The target is the transcriptional repressor NrdR from an Actinomycetes bacterium.

Target sequence: MHRFTTFERMDEVPLMITKTKGTRESFDRGKLISGVMAAAKGRPIDDDAVNALADSVEEELRLGGGGDVPSTRVGLAVLDRLRELDEVAYMRFASVYKNFDGAQDFQREAALLDKSPVS

Starting binder sequence: SKKKKILQQILAILAKYWIKYPLDPRKAAKLSKDALKELKDENEDDEELREIAEEALEKLEEIEKEDDDDIFATKFLKFFKKIAKALEEEEQ

In silico complex, binder last:
């Protein structure tokens, strides 16, 4: 088992997030955690689970190429983990992140929530 | 089909208030009930619509008996998903 001597990650390259309009910002773990906590308000999801989610998302983004990551990949990575934690938190996060406008958005997302577990 | 259109109307009501009040499912459910009652009142001659809307109202009233906010939110989402599933089946 790895001890924490690896400092848990390779940090020499900043993880940058590219918005859909082309602006860039650094990956902000605190901002990600705050967004997840807002979606998880009142849900049986403790701080340890949220921190583990953030670690897992950051690791996925670094392994998937690192450096410059589209903001859409960040949101989808969060949704993948929330699907396994809490369906209400998942749907809340999805409704904001994907800018739901009506019934069709919900119907499509509910179908995704029910169908595609990794097996 | 006529049932498909009715389910579309009901789902549109639920989605409207979920999107507007994602952190307040009790308010979303209450407003959805008010809108469903209005839908029934606006369609006095449509027996199928009135029956399906009444079933939806009865389920929401059952969910409103839940005192635990976490369980309420879970039940409301499950009901919402059930309507979405029923619509999907009608679209086949």
């Amino acid at each position: 088992m790895h001890r924490f001597t690896t400092f848990e990650r390779m940090d020499e390259v900043p993880l940058m997030i590219t918005k859909t309009k082309g602006t860039r910002e650094s990956f902000d773990r605190g901002k990600l955690i705050s967004g997840v906590m807002a979606a998880a308000k009142g849900r049986p999801i403790d701080d340890d689970a949220v921190n583990a989610l953030a670690d897992s998302v950051e690791e996925e983004l670094r392994l998937g190429g690192g450096g410059d990551v589209p903001s859409t990949r960040v949101g989808l990575a969060v949704l993948d983990r929330l699907r396994e934690l809490d369906e209400v938190a998942y749907m809340r996060f999805a409704s904001v992140y994907k800018n739901f406008d009506g019934a069709q958005d919900f119907q499509r997302e509910a179908a995704l929530l029910d169908k595609s577990p990794v097996s | 089909s006529k049932k498909k259109k009715i389910l579309q109307q009901i789902l549109a009501i639920l989605a409207k208030y979920w999107i507007k009040y994602p952190l307040d499912p009790r308010k979303a459910a209450k407003l959805s009930k008010d809108a469903l009652k209005e839908l029934k009142d606006e369609n006095e001659d449509d027996e199928e619509l009135r029956e399906i809307a009444e079933e939806a109202l009865e389920k929401l009233e059952e969910i409103e008996k839940e005192d635990d906010d976490d369980i309420f939110a879970t039940k409301f989402l499950k009901f919402f998903k059930k309507i979405a599933k029923a619509l999907e089946e009608e679209e086949q």

All structures and binding outcomes described here were computed, not measured.

## Position 70

The first variant changed D to S at position 70, in binder helix 4, and was strongly favored by the calculation. D70 had hydrogen-bonded to the target's R43 through the backbone. Serine kept that link and added a side-chain hydrogen bond, so its short hydroxyl probably suited the local geometry better than a carboxylate. S70 was carried forward.

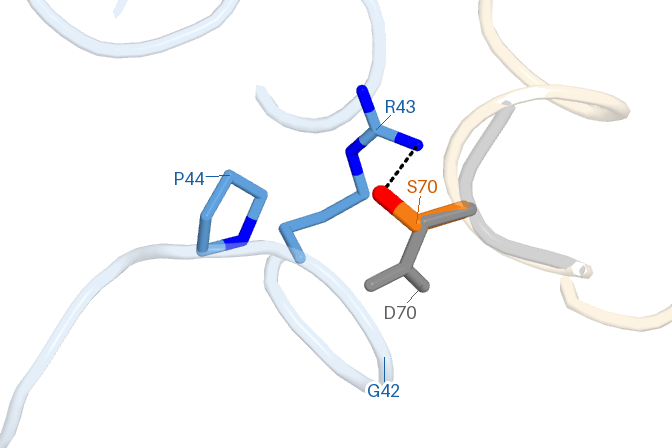
D to S at position 70 near target G42, R43 and P44, with the old side chain gray, the new one orange and target residues blue. Each close-up shows one of several predicted models, with close polar atoms joined by dashes; the discussion ignores those that don't recur across predictions.

## Positions 19, 23 and 82

Changing I to L at position 19, L to Y at 23 and K to A at 82 gave what was expected to be a stronger binder. In helix 1, L19 retained the target's F100 and D101 and also reached F106. In the following loop, the larger Y23 added target A38 to its contacts with K41 and R92. Position 82 had no steady contact either way. Broader packing may explain the gain, though no single mutation could be credited. All three were kept.

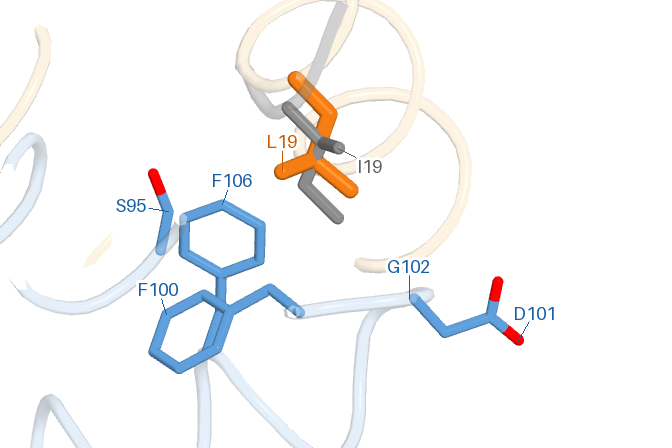
I to L at position 19, with target F100, D101 and F106.

## Positions 18, 22 and 73

W to I at position 18, P to Q at 22 and A to S at 73 were together predicted to be very harmful. W18 had lain against the target's M91 and F106, whereas isoleucine reached only F106. Q22 gained packing against target R92 and a hydrogen bond to S95, and S73 still touched V88. Losing the broad indole ring was a plausible cause, but was not isolated.

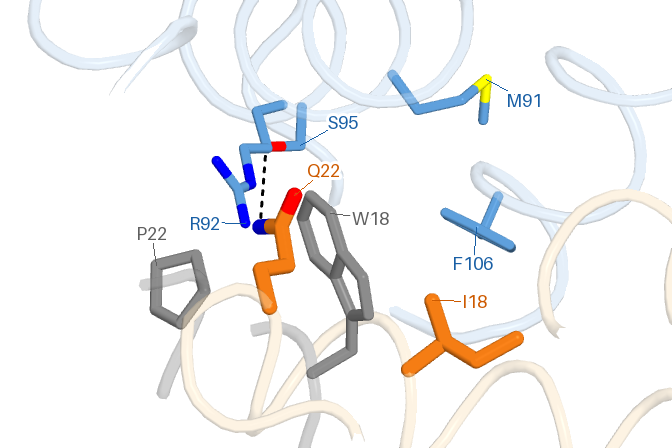
W to I at position 18 and P to Q at 22, with target M91, R92, S95 and F106.

## Positions 11, 22 and 77

The calculation disfavored a variant with L to G at position 11, P to A at 22 and L to Q at 77. Glycine left the target's A103 almost uncovered, while A22 preserved the backbone hydrogen bond to R92. Q77 hydrogen-bonded to the backbone of target E87, but put a polar amide against V88, M91 and F106. Either leucine's nonpolar bulk may have been missed.

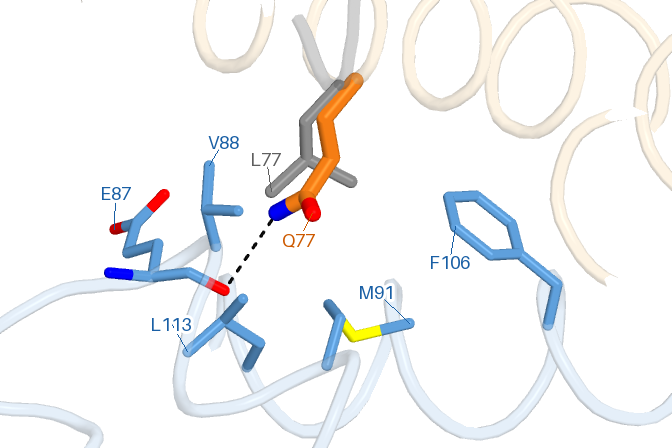
L to Q at position 77, with target E87, V88, M91 and F106.

## Position 84

A to P at position 84 was expected to give a weaker binder. Proline added the target's A110 to the existing Q107 contact, but binder E91 lost its hydrogen bond to Q107. Proline lacks the backbone NH that a helix relies on, so it may have distorted helix 4.

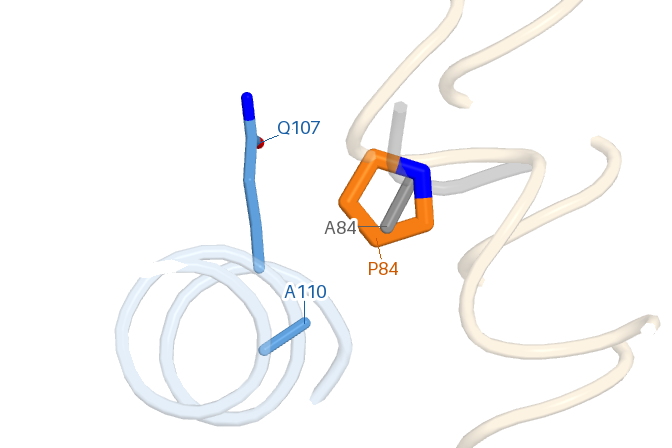
A to P at position 84, with target Q107 and A110.

## Position 81

The mutation of K to Y at position 81 was predicted to be harmful. Lysine had formed a salt bridge with the target's E87 and touched L113. Tyrosine lay against M91, A110 and L113, and binder K78 took up the bridge. Apparently neither change made up for losing the charge at 81.

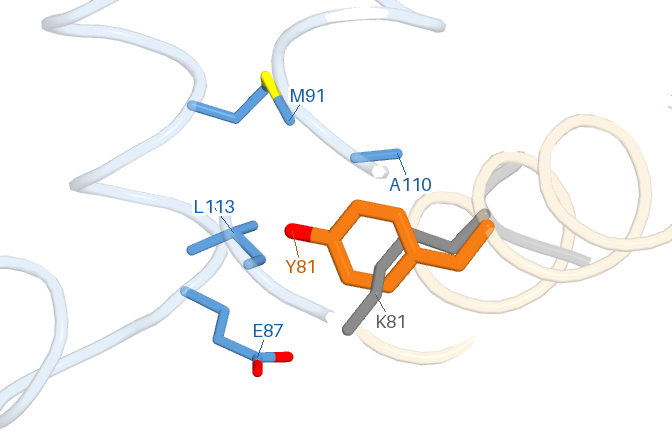
K to Y at position 81, with target E87, M91, A110 and L113.

## Position 70 again

S to D at position 70 was strongly disfavored by the calculation. Restoring aspartate removed the side-chain hydrogen bond to the target's R43 and left only the backbone link. An acid beside an arginine looks attractive on paper, but no salt bridge appeared.

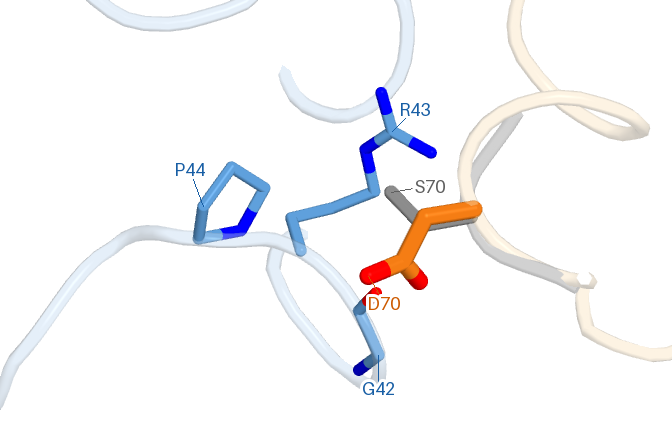
S to D at position 70, with target G42, R43 and P44.

## Position 87

Changing L to Y at binder position 87 was predicted to be harmless, though no help. Both side chains rested against the target's Q107. Binder A84 and E91 lost their contacts with that glutamine at no evident cost. Leucine stayed.

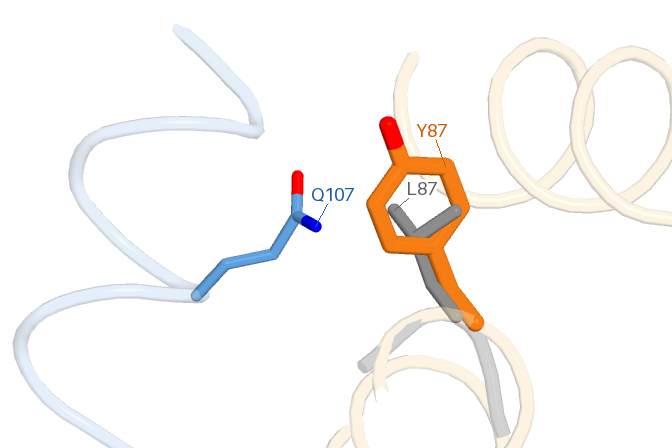
L to Y at position 87, with target Q107.

## Position 80

With F to Y at position 80, the design was expected to be a weaker binder. Either ring met the target's F106, so the contacts did not explain the result. The hydroxyl at the ring's tip may have been awkward to accommodate.

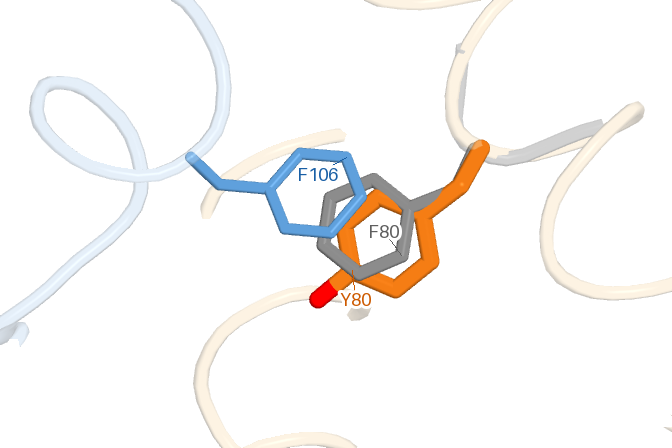
F to Y at position 80, with target F106.

## Positions 19, 73 and 85

A variant combining L to F at position 19, A to P at 73 and K to L at 85 was heavily disfavored by the calculation. F19 gained the target's M91 and S95 but lost D101, and binder A15 and W18 lost touch with F106. P73 still met target V88 but put a proline in helix 4, while L85 gave up lysine's salt bridge to D114. Crowding, helix strain and lost charge could each have contributed.

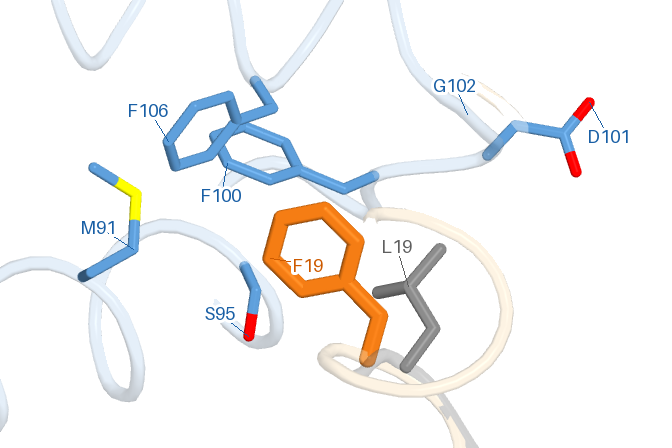
L to F at position 19, with target M91, S95, F100, D101 and F106.

## Position 15

A to V at position 15 left predicted binding about the same. Valine touched the same target residues, G102, A103 and F106. Binder W18 and L19 lost contact with F106 while L77 gained it, suggesting that the extra bulk merely redistributed the packing. Alanine was retained.

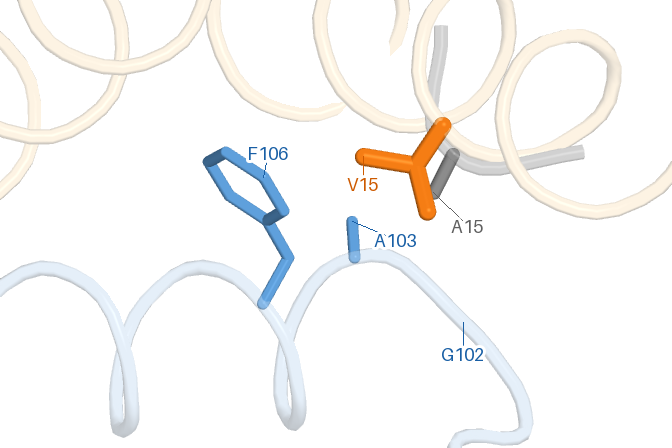
A to V at position 15, with target G102, A103 and F106.

## Positions 18, 23 and 73

W to N at position 18, Y to F at 23 and A to S at 73 produced what was expected to be a much weaker binder. The small, polar N18 lost the target's M91 and scarcely reached F106. F23 kept A38 and R92 but not K41, and S73 remained against V88. Suspicion again fell on removing tryptophan, although both variants that did so also carried S73.

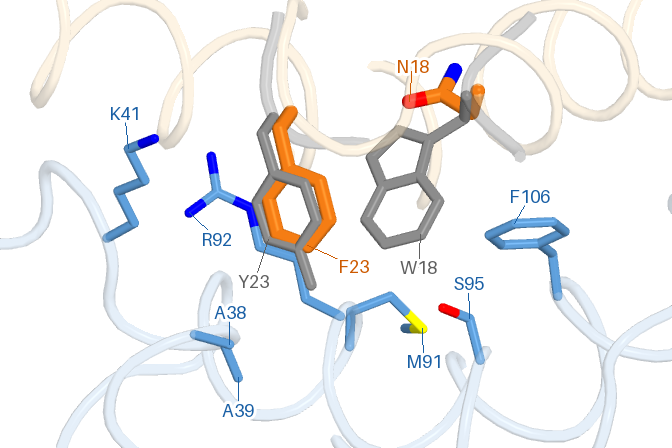
W to N at position 18 and Y to F at 23, with target A38, K41, M91, R92 and F106.

## Position 18

On its own, W to Y at position 18 was predicted to be harmful. Tyrosine still met the target's M91 and F106, though binder A15 lost G102. An aromatic ring alone was apparently not enough, and the larger indole probably filled this site better.

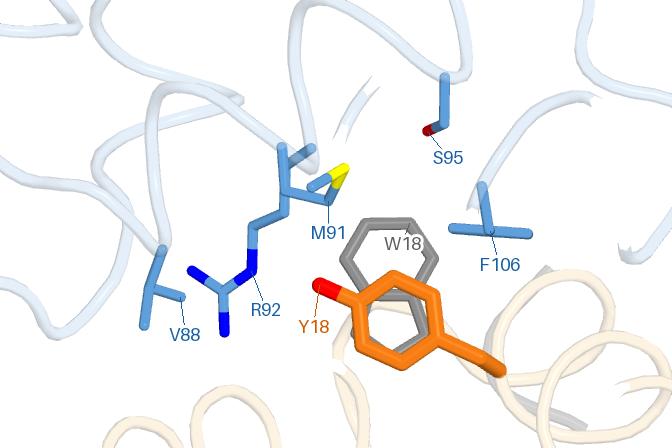
W to Y at position 18, with target M91 and F106.

## Position 80 again

The calculation neither favored nor disfavored F to Q at position 80. Glutamine maintained the contact with the target's F106, which lost binder W18 and gained L77. Polarity alone therefore seemed not to be tyrosine's problem here; its rigid length may have been. F80 remained.

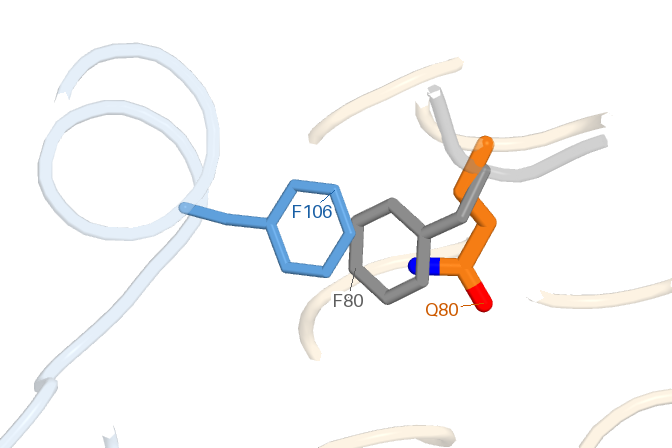
F to Q at position 80, with target F106.

## Position 23

Y to R at position 23 was predicted to be harmless but brought no gain. Arginine kept the target's K41 and R92, lost A38 and placed its positive charge near that of K41. A flexible side chain in a loop can perhaps tolerate such repulsion. Tyrosine was kept.

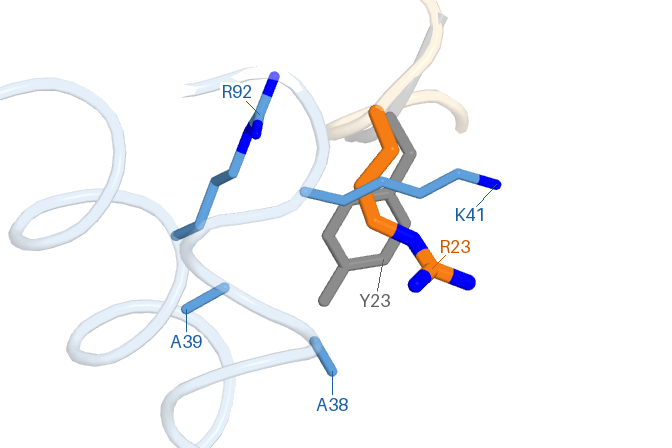
Y to R at position 23, with target A38, K41 and R92.

## Position 22

P to L at position 22 was predicted to be helpful. Leucine preserved the backbone hydrogen bond to the target's R92 and also nestled against R92 and S95. Binder W18 gained a hydrogen bond to S95, and target F106 exchanged binder A15 and L19 for L77 and K81. The added packing, perhaps with a freer loop, likely accounted for the gain. This became the best design so far.

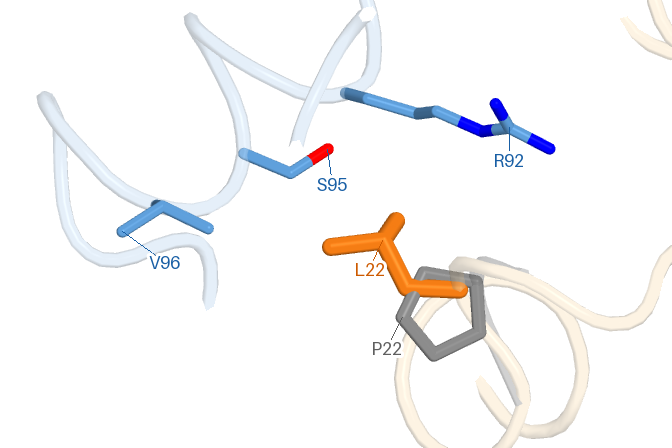
P to L at position 22, with target R92, S95 and V96.

## Position 84 again

The calculation strongly disfavored A to K at position 84. Lysine touched the target's Q107, as alanine had, but binder L11, A15 and L19 lost A103, G102 and D101, respectively. The long, charged side chain may have shifted the binder, though the contacts hardly explained so large a penalty.

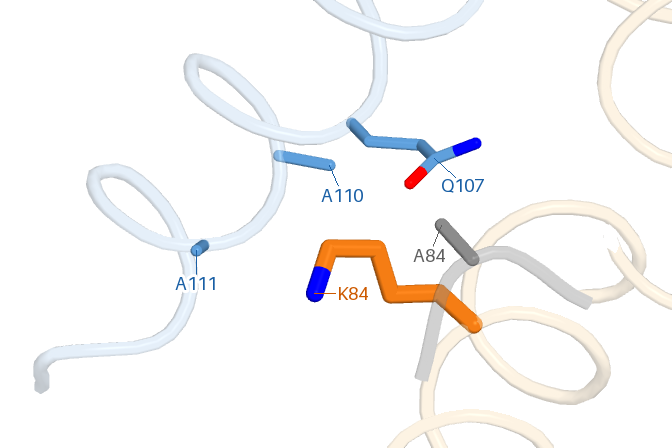
A to K at position 84, with target Q107, A110 and A111.

## Positions 15, 80 and 84

A to V at position 15, F to M at 80 and A to I at 84 were together expected to bind about as well as the best design so far. V15 and I84 gained the target's F106, and M80 held it, but binder W18 and L22 lost S95. The gains and losses may have cancelled, and the mutations were not kept.

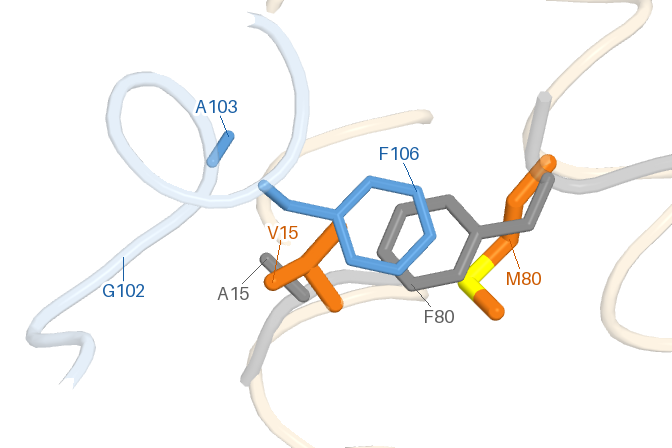
A to V at position 15 and F to M at 80, with target G102, A103 and F106.

## What the target wants

The best design overall carried L19, L22, Y23, S70 and A82. It was expected to be a much stronger binder than the start, and its interface was predicted with confidence.

Final binder sequence: SKKKKILQQILAILAKYWLKYLYDPRKAAKLSKDALKELKDENEDDEELREIAEEALEKLEEIEKEDDDSIFATKFLKFFKAIAKALEEEEQ

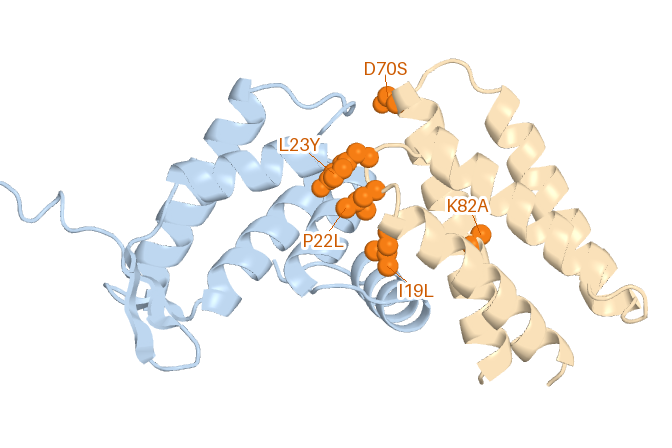
The final complex, with the target pale blue, the binder pale orange and side chains that differ from the start as orange spheres.

The predictions favor nonpolar cover for the target's V88, M91, F100, A103 and F106, supplied by binder helices 1 and 4. Tryptophan was preferred at 18, alongside leucines at 11, 19 and 77, although those leucines were assessed only in combinations. In the loop, leucine at 22 suited target R92 and S95.

Among polar contacts, the predictions favor lysine at 81, facing target E87 and D114. They strongly favor serine over aspartate at 70, beside target R43, although the final model showed only its backbone hydrogen bond.

Binder positions 15, 23, 80 and 87 tolerated some substitution. The calculations argue against a smaller residue at 18, tyrosine at 80 or 81, and proline or lysine at 84.